# A helical minibinder against a molluscan gamma-glutamylcyclotransferase

The surface covered by the binder lay on a gamma-glutamylcyclotransferase from a mollusc. It comprised a leucine-bearing helix near the start of the chain, the proline-containing loop and strand that follow, and a helix near the C terminus, with charged side chains around the edges. An 80-residue minibinder laid two helices across it.

Target sequence: MSAHTFTYFAYGSNLLKERLLLRNPTAEFKSIASLKDYRLKFEAIQDPDNSRWHGSIATIEEQTGANVWGAVWELDLKDLPNLDKQEGIYRGFDVKVVYPEGQEVVCRTYKLDKTGNPAYDSRPSPHYKDVILRGAKGLQLPHDYLNFLQNIPDNGYQGSVKVYEDVLKMLGETK

Starting binder: NEILEILEAEMEILNSEMSVLREKIYELWDERDQFPEDSDEAEEISEAIFKVFQKLFPLQDRKDFLRNIYNAVEEILEQN

Folding the sequences together gives this model.
């Protein structure tokens, strides 16, 4: 690791390079990695109708024996405060992740400290899930994990999601 | 090793080209921040930003490809 960079472990929408680069143009892919003893969750902190993704958002929670697959990105250190701000309601912290060949690295990552509101649907929108799946497939995360992600239920919202439209534009899939 | 040195030199050229594009993106972000988020001016600058990303993405893909080759060669040399 150079003196001017830090590593970031992404497990949600920032699995998709085009989504990450939109706000973090110095990001460079290092490897896929596993975060052991954590599980992937979706929490609805905001009313879906007033949320960016029209649904719950990804977080992680400690759980012995579980794991989360994700991507390790290297970013310019000058962008660390900006990344913390971009994550908003997420809290940044350091975790140890494991590359497929067994190497361990310490990365910055983010999680929600609050449980979602039980009055809200706890499922992600199809749009948010699609971004996660596109990222996971493009990075070639393990097949069992891809099947796990594919089987996560979504909330069926079929309206517009501005951030999703921006991602499609970056992918060259604008309508 | 000569192969690794060639790959490093090519990636350095890509880093220099990408740095120029990244600087342009930061300049456009600063310019866009001078206008209301929903203004015609902000939208026009957002389009300019997307065009710079369209130039940046292929360079990043090429660098990722070269890095994969570099790592494969390094692994082979480590086994010998």
């Amino acid at each position: 690791m150079s003196a001017h960079t830090f590593t970031y472990f992404a497990y949600g929408s920032n699995l998709l390079k085009e989504r990450l680069l939109l706000r973090n143009p110095t990001a460079e892919f290092k490897s896929i990695a596993s975060l052991k003893d954590y599980r992937l969750k979706f929490e609805a902190i905001q009313d879906p109708d007033n949320s960016r993704w029209h649904g719950s958002i990804a977080t992680i929670e400690e759980q012995t024996g579980a794991n989360v697959w994700g991507a390790v990105w290297e970013l310019d250190l000058k962008d660390l405060p900006n990344l913390d701000k971009q994550e908003g309601i997420y809290r940044g912290f350091d975790v140890k992740v494991v590359y497929p060949e067994g190497q361990e690295v310490v990365c910055r990552t983010y999680k929600l400290d609050k449980t979602g509101n039980p009055a809200y649907d706890s499922r992600p929108s199809p749009h948010y899930k699609d971004v996660i799946l596109r990222g996971a497939k493009g990075l070639q995360l393990p097949h069992d994990y891809l099947n796990f992600l594919q089987n996560i239920p979504d909330n069926g919202y079929q309206g517009s999601v501005k951030v999703y439209e921006d991602v499609l534009k970056m992918l060259g899939e604008t309508k | 090793n000569e192969i690794l040195e060639i790959l490093e030199a090519e990636m350095e050229i890509l880093n220099s080209e990408m740095s120029v594009l990244r600087e342009k993106i930061y300049e456009l972000w600063d310019e866009r921040d001078q206008f209301p988020e929903d203004s015609d001016e902000a939208e026009e600058i957002s389009e300019a930003i997307f065009k710079v990303f369209q130039k940046l993405f292929p360079l990043q893909d090429r660098k990722d490809f070269l890095r994969n080759i570099y790592n494969a060669v390094e692994e082979i040399l480590e086994q010998n």

Every structure and every effect on binding described here came from computation, not measurement. Each design was made from, and compared with, the best one so far, called the template.

## The Pro25 loop and the helix before it

The first design changed Arg22 to Gln in the binder's first helix. The arginine had packed against the target's Pro25 and Thr26, hydrogen-bonded to the Pro25 backbone and formed a salt bridge with Glu28. Predicted affinity fell, and the starting template stayed. The variant could not be placed reliably on the target, so perhaps the salt bridge helped anchor this early interface.

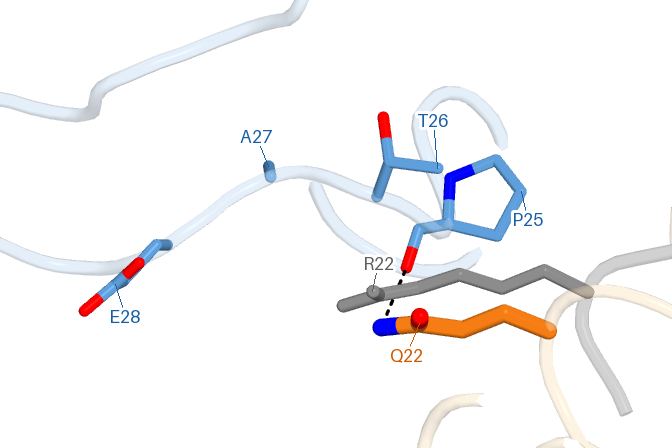
Binder Arg22 to Gln near Pro25, Thr26 and Glu28, with the old side chain gray, the new one orange and target residues blue. In every panel, a dashed line is a polar contact in that particular model; a bond that most other predictions lack is treated as absent in the text.

In the second helix, Phe57 to Leu replaced a ring that had rested on the target's Glu18, Leu21 and Met170. This design was far superior by the score and became the template. Leu57 touched only Glu18, so added contact could not explain the gain. A smaller hydrophobic side chain may have let the helix settle more comfortably.

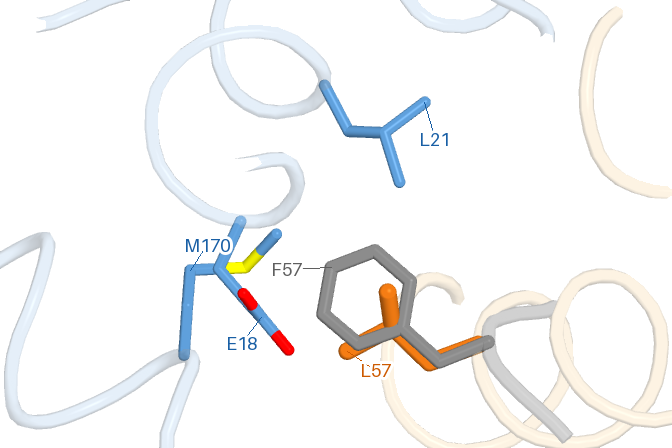
Binder Phe57 to Leu, with target Glu18, Leu21 and Met170.

## The end of the first helix, facing Arg23

Binder Trp29, which lay against the target's Arg23 and Pro25, was changed to Phe. Predicted affinity held about level, and the tryptophan was kept. Phe29 retained only Pro25, while binder Tyr26 gained target Thr26 and Leu57 lost Glu18. A smaller aromatic ring apparently sufficed.

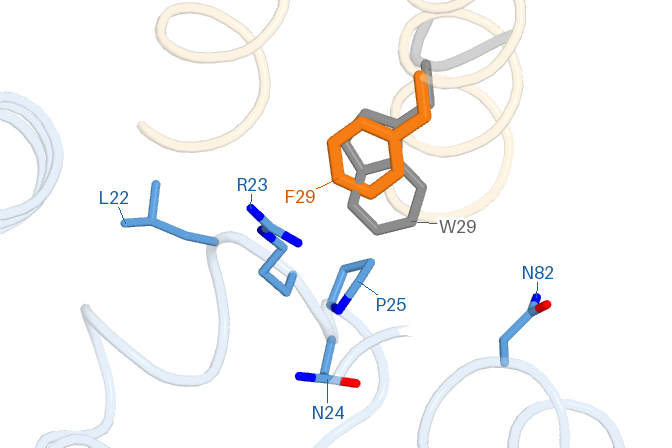
Binder Trp29 to Phe, beside the target stretch from Leu22 to Pro25.

Trp29 to Glu put an acid at the same position over Arg23 and Pro25. The replacement was predicted to impair binding severely and was dropped. No dependable bound arrangement emerged. Although glutamate might seem a natural partner for arginine, this position probably needed a broad nonpolar face, which either ring could supply.

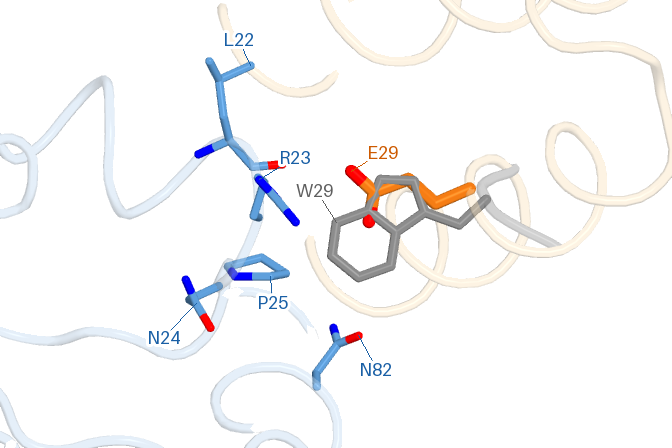
Binder Trp29 to Glu, laid onto the earlier design's pose, near target Leu22, Arg23 and Pro25.

A turn further along, Arg32 to His altered a binder residue with no consistent target contact. Predicted affinity rose sharply, giving a new template. His32 only grazed the target's Arg23, but its neighbours shifted. Binder Asp33 formed a salt bridge with Arg23, and Trp29 left Pro25 to pack on Leu22 and hydrogen-bond to its backbone. Leu57 lost its Glu18 contact. Removing a positive charge near Arg23 may have relieved repulsion and allowed the helix end to engage.

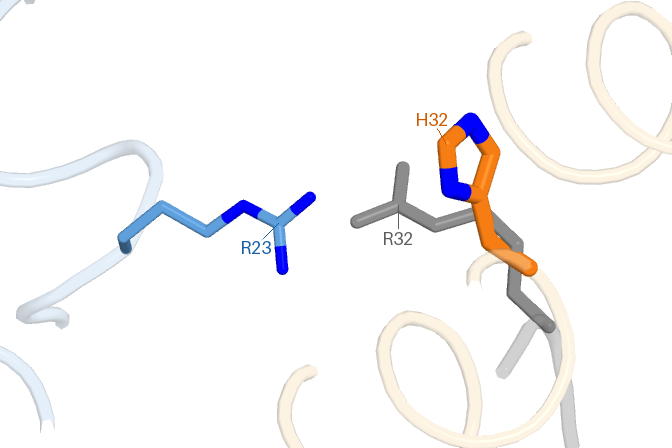
Binder Arg32 to His, with target Arg23.

## The second helix along Leu21 and Lys17

Two replacements came together, Phe53 to Met and Asp61 to Ser. Binder Phe53 had covered the target's Leu21, Leu22 and Met170, and Asp61 had formed a salt bridge with Lys17. The pair was inferior by the score and was not retained. Met53 reached the same partners, and Ser61 hydrogen-bonded to Lys17. Binder Leu56 gained target Pro25, while Gln60 lost Leu21 and the Ala27 backbone. A more flexible core residue, a weaker polar contact or the shift at Gln60 could each have contributed.

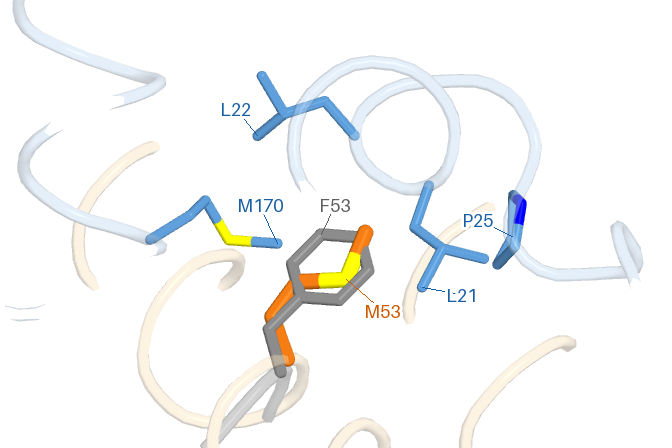
Binder Phe53 to Met, among target Leu21, Leu22, Pro25 and Met170.

Arg22 to Gln was then combined with Gln60 to Phe. Binder Arg22 still held the target's Pro25, Thr26 and Glu28, while Gln60 packed on Leu21 and hydrogen-bonded to the Ala27 backbone. Together they were predicted to improve binding, and both entered the template.

Gln22 kept the loop contacts without the salt bridge, and Phe60 packed against Lys17, Leu21 and Trp73. Binder Tyr26 gained a hydrogen bond to Thr26, and Glu43 paired with Lys162 while approaching Asp166. Binder Leu57 and Lys63 stopped packing on Met170 and Glu28, respectively. The ring's new nonpolar contacts were a plausible source of the gain, since Gln22 alone had fared worse. That was on a different template, however, and Phe60 was never tested alone.

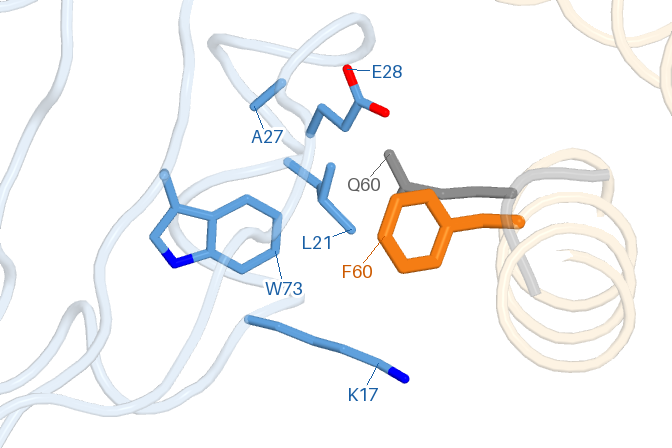
Binder Gln60 to Phe, with target Lys17, Leu21, Ala27, Glu28 and Trp73.

## The charged rim

Glu47 to Val removed a second-helix acid that had paired with the target's Lys169. Predicted affinity hardly moved, and the template stood. Val47 made no lasting contact. Salt bridges at an edge often contribute little, because water solvates the separated charges well.

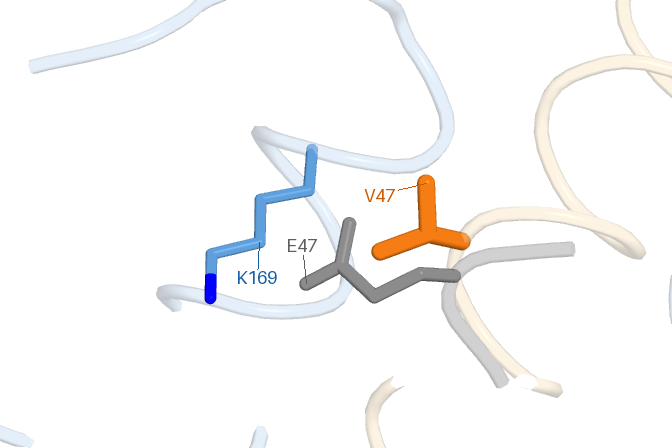
Binder Glu47 to Val, opposite target Lys169.

Asp61 to Glu lengthened the binder's partner for target Lys17 by one carbon. The design was about equal by the score and was set aside. Glu61 had no stable contact. Elsewhere, binder Leu57 gained Leu171, Phe60 lost Trp73, and Gln54 lost a hydrogen bond to the Met170 backbone. The Lys17 bridge seemed dispensable in this template.

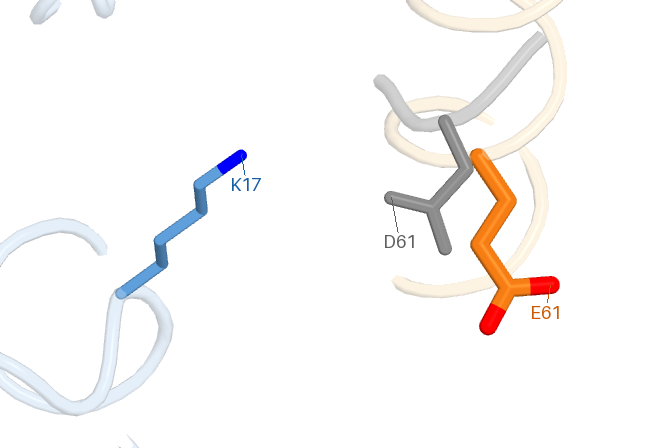
Binder Asp61 to Glu, with target Lys17.

In the loop between the binder's helices, Glu37 to Asp shortened an acid that had reached the target's Arg52. The replacement was predicted to leave binding much as it was, so Glu37 remained. Asp37 no longer held the arginine, suggesting another peripheral bridge of little worth.

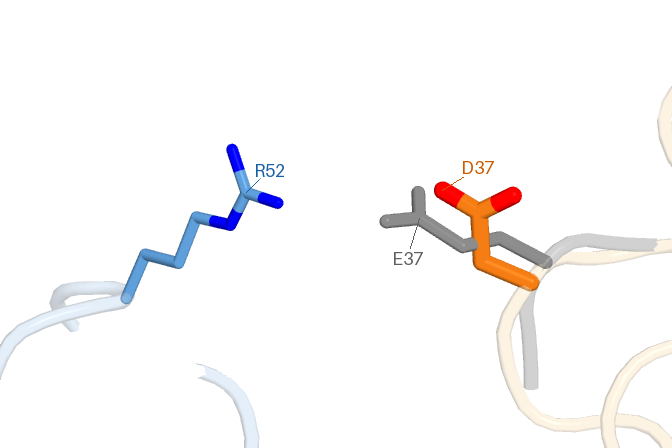
Binder Glu37 to Asp, near target Arg52.

## Around Leu22 and Pro25

Ile49 to Tyr enlarged a second-helix residue that had only brushed the target's Leu22. Predicted affinity fell steeply, and the design was discarded. Tyr49 did pack on Leu22, but binder Gln54 lost its hydrogen bond to the Met170 backbone and Glu43 moved away from Asp166. These changes did not account well for so large a drop. The bulky ring may have crowded the interface or disturbed packing between the binder's helices.

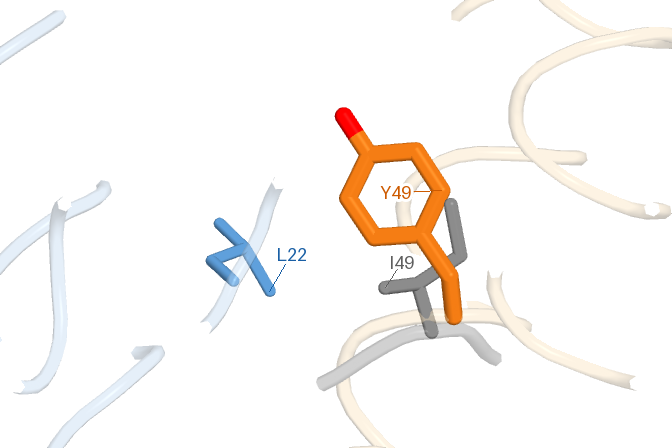
Binder Ile49 to Tyr, with target Leu22.

Gln22 to Trp was paired with Leu57 to Lys. Binder Gln22 had packed on the target's Pro25 and Thr26 and hydrogen-bonded to the Pro25 backbone, while Leu57 lay against Glu18. The result was far inferior by the score, leaving the template unchanged. The model found no convincing placement. Tryptophan may have been too bulky for the loop, or lysine poorly suited to a site near Leu21 and Met170, but the two effects could not be separated.

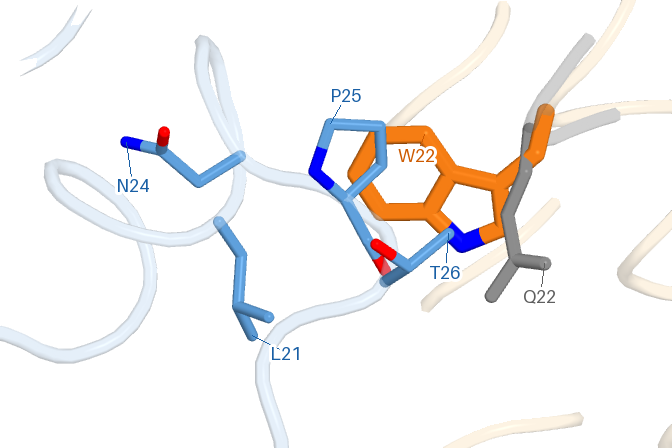
Binder Gln22 to Trp, laid onto the earlier design's pose, near target Leu21, Asn24, Pro25 and Thr26.

## The C-terminal helix and neighbouring contacts

Glu47 to Lys reversed the binder charge that had paired with target Lys169. Predicted affinity stayed roughly the same, and the replacement was not adopted. Lys47 made no persistent contact and presumably turned toward solvent. As with valine, the position appeared tolerant.

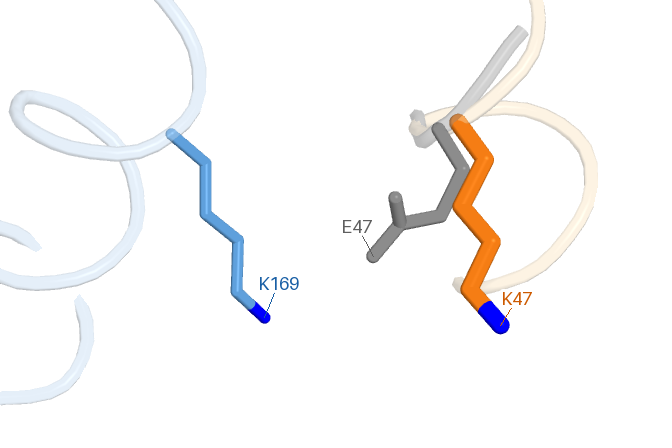
Binder Glu47 to Lys, opposite target Lys169.

Binder Glu43 bridged the target's Lys162 and Lys169 but also sat close to the like-charged Asp166. Changing Glu43 to Leu produced no appreciable difference by the score, so the glutamate stayed. Leu43 had no regular target contact, and binder Phe50 lost Asp166. Attraction and repulsion at this site may have largely cancelled.

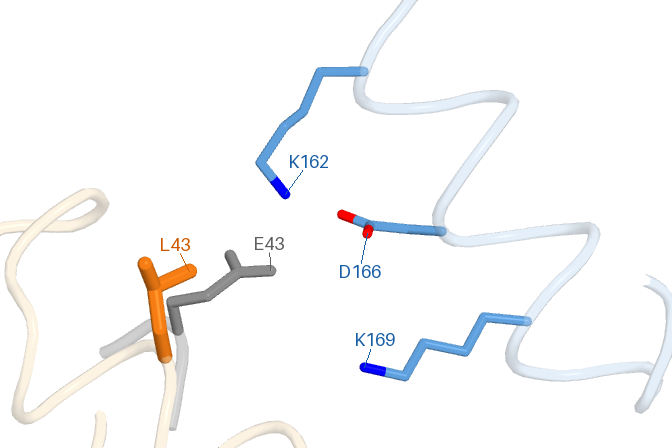
Binder Glu43 to Leu, with target Lys162, Asp166 and Lys169.

Phe53 to Leu trimmed the binder's central ring, which in this template touched the target's Glu18, Leu21, Leu22 and Met170. Predicted affinity was little changed, and Phe53 was retained. Leu53 kept all those partners except Glu18. Binder Tyr26 gained packing on Thr26, and Arg67 hydrogen-bonded to the backbone of target Phe29. Covering the nonpolar patch evidently did not require an aromatic ring.

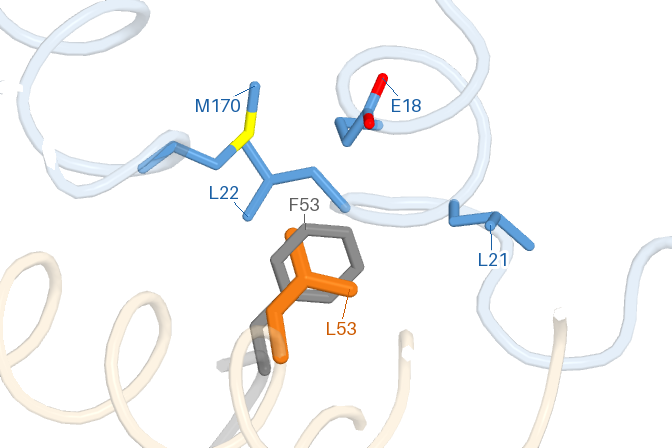
Binder Phe53 to Leu, among target Glu18, Leu21, Leu22 and Met170.

Across the interface, Gln22 to Arg accompanied Tyr26 to Phe. Binder Gln22 had held the target's Pro25 and Thr26, and Tyr26 had packed on Pro25 while hydrogen-bonding to Thr26 and Asp79. The combination was predicted to impair binding and was dropped. Arg22 kept the loop contacts and restored the Glu28 salt bridge. Phe26 packed on Pro25 and Thr26 but, lacking a hydroxyl, made neither hydrogen bond. That loss was a likely cause, although no design isolated it.

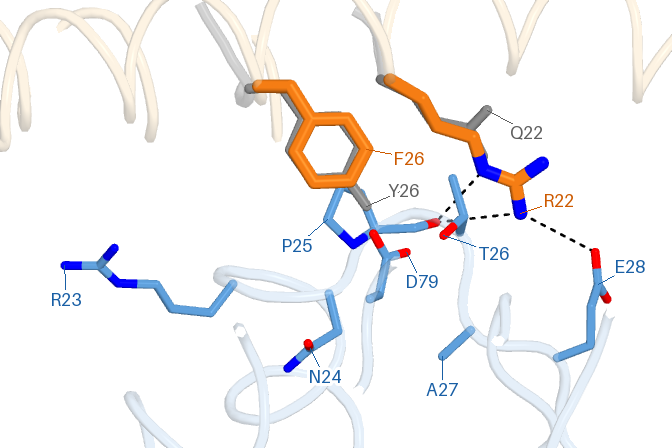
Binder Tyr26 to Phe and Gln22 to Arg, with target Pro25, Thr26, Glu28 and Asp79.

Glu43 to Asp shortened the binder acid lying among the target's Lys162, Asp166 and Lys169. The design was on a par with the template by the score and did not displace it. Asp43 kept only the Lys162 bridge, and binder Tyr26 gained packing on Lys78. Giving up both an attraction and a repulsion may again have balanced out.

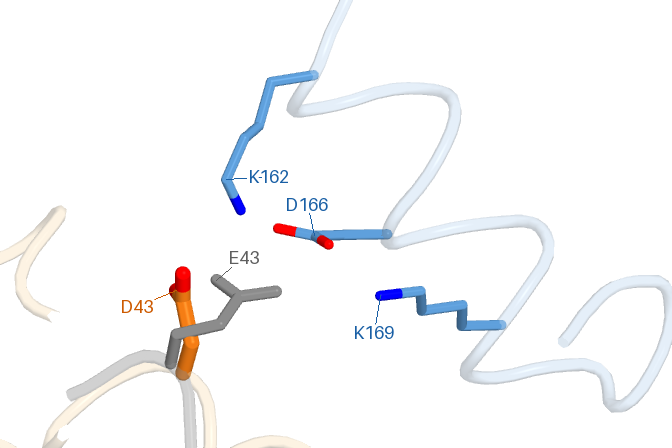
Binder Glu43 to Asp, with target Lys162, Asp166 and Lys169.

## What this surface wanted from a binder

The best design carried Arg22 to Gln, Arg32 to His, Phe57 to Leu and Gln60 to Phe. Its predicted affinity was far above that of the starting binder, and its interface was modelled with confidence.

Final binder: NEILEILEAEMEILNSEMSVLQEKIYELWDEHDQFPEDSDEAEEISEAIFKVFQKLLPLFDRKDFLRNIYNAVEEILEQN

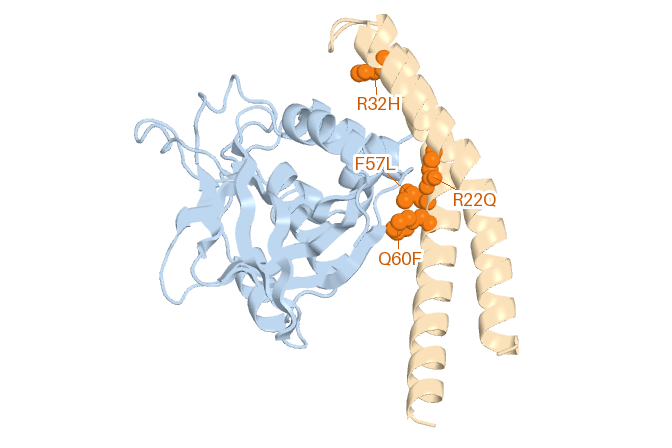
The whole final complex, with the target pale blue, the binder pale orange and side chains that differ from the start as orange spheres.

The predictions favored well-fitted nonpolar cover over the target's Leu21, Leu22 and Met170. Binder Phe50, never varied, and Phe53 supplied it, with leucine serving about equally at 53. Position 57 did better with leucine than phenylalanine. Phe60, introduced alongside Gln22, extended the cover to target Trp73.

On the first helix, the predictions favored an aromatic residue at 29 and histidine over arginine at 32, near the target's Arg23. Binder Gln22, Ile25 and Tyr26 lay on the Pro25 loop, where the tyrosine hydroxyl was probably worth keeping and the choice at 22 seemed to depend on context. The salt bridges from binder positions 37, 43, 47 and 61 could each be lost at little predicted cost.

The replacements to avoid, by these predictions, were glutamate at 29, tyrosine at 49, and the pairs Trp22 with Lys57, Met53 with Ser61, and Arg22 with Phe26.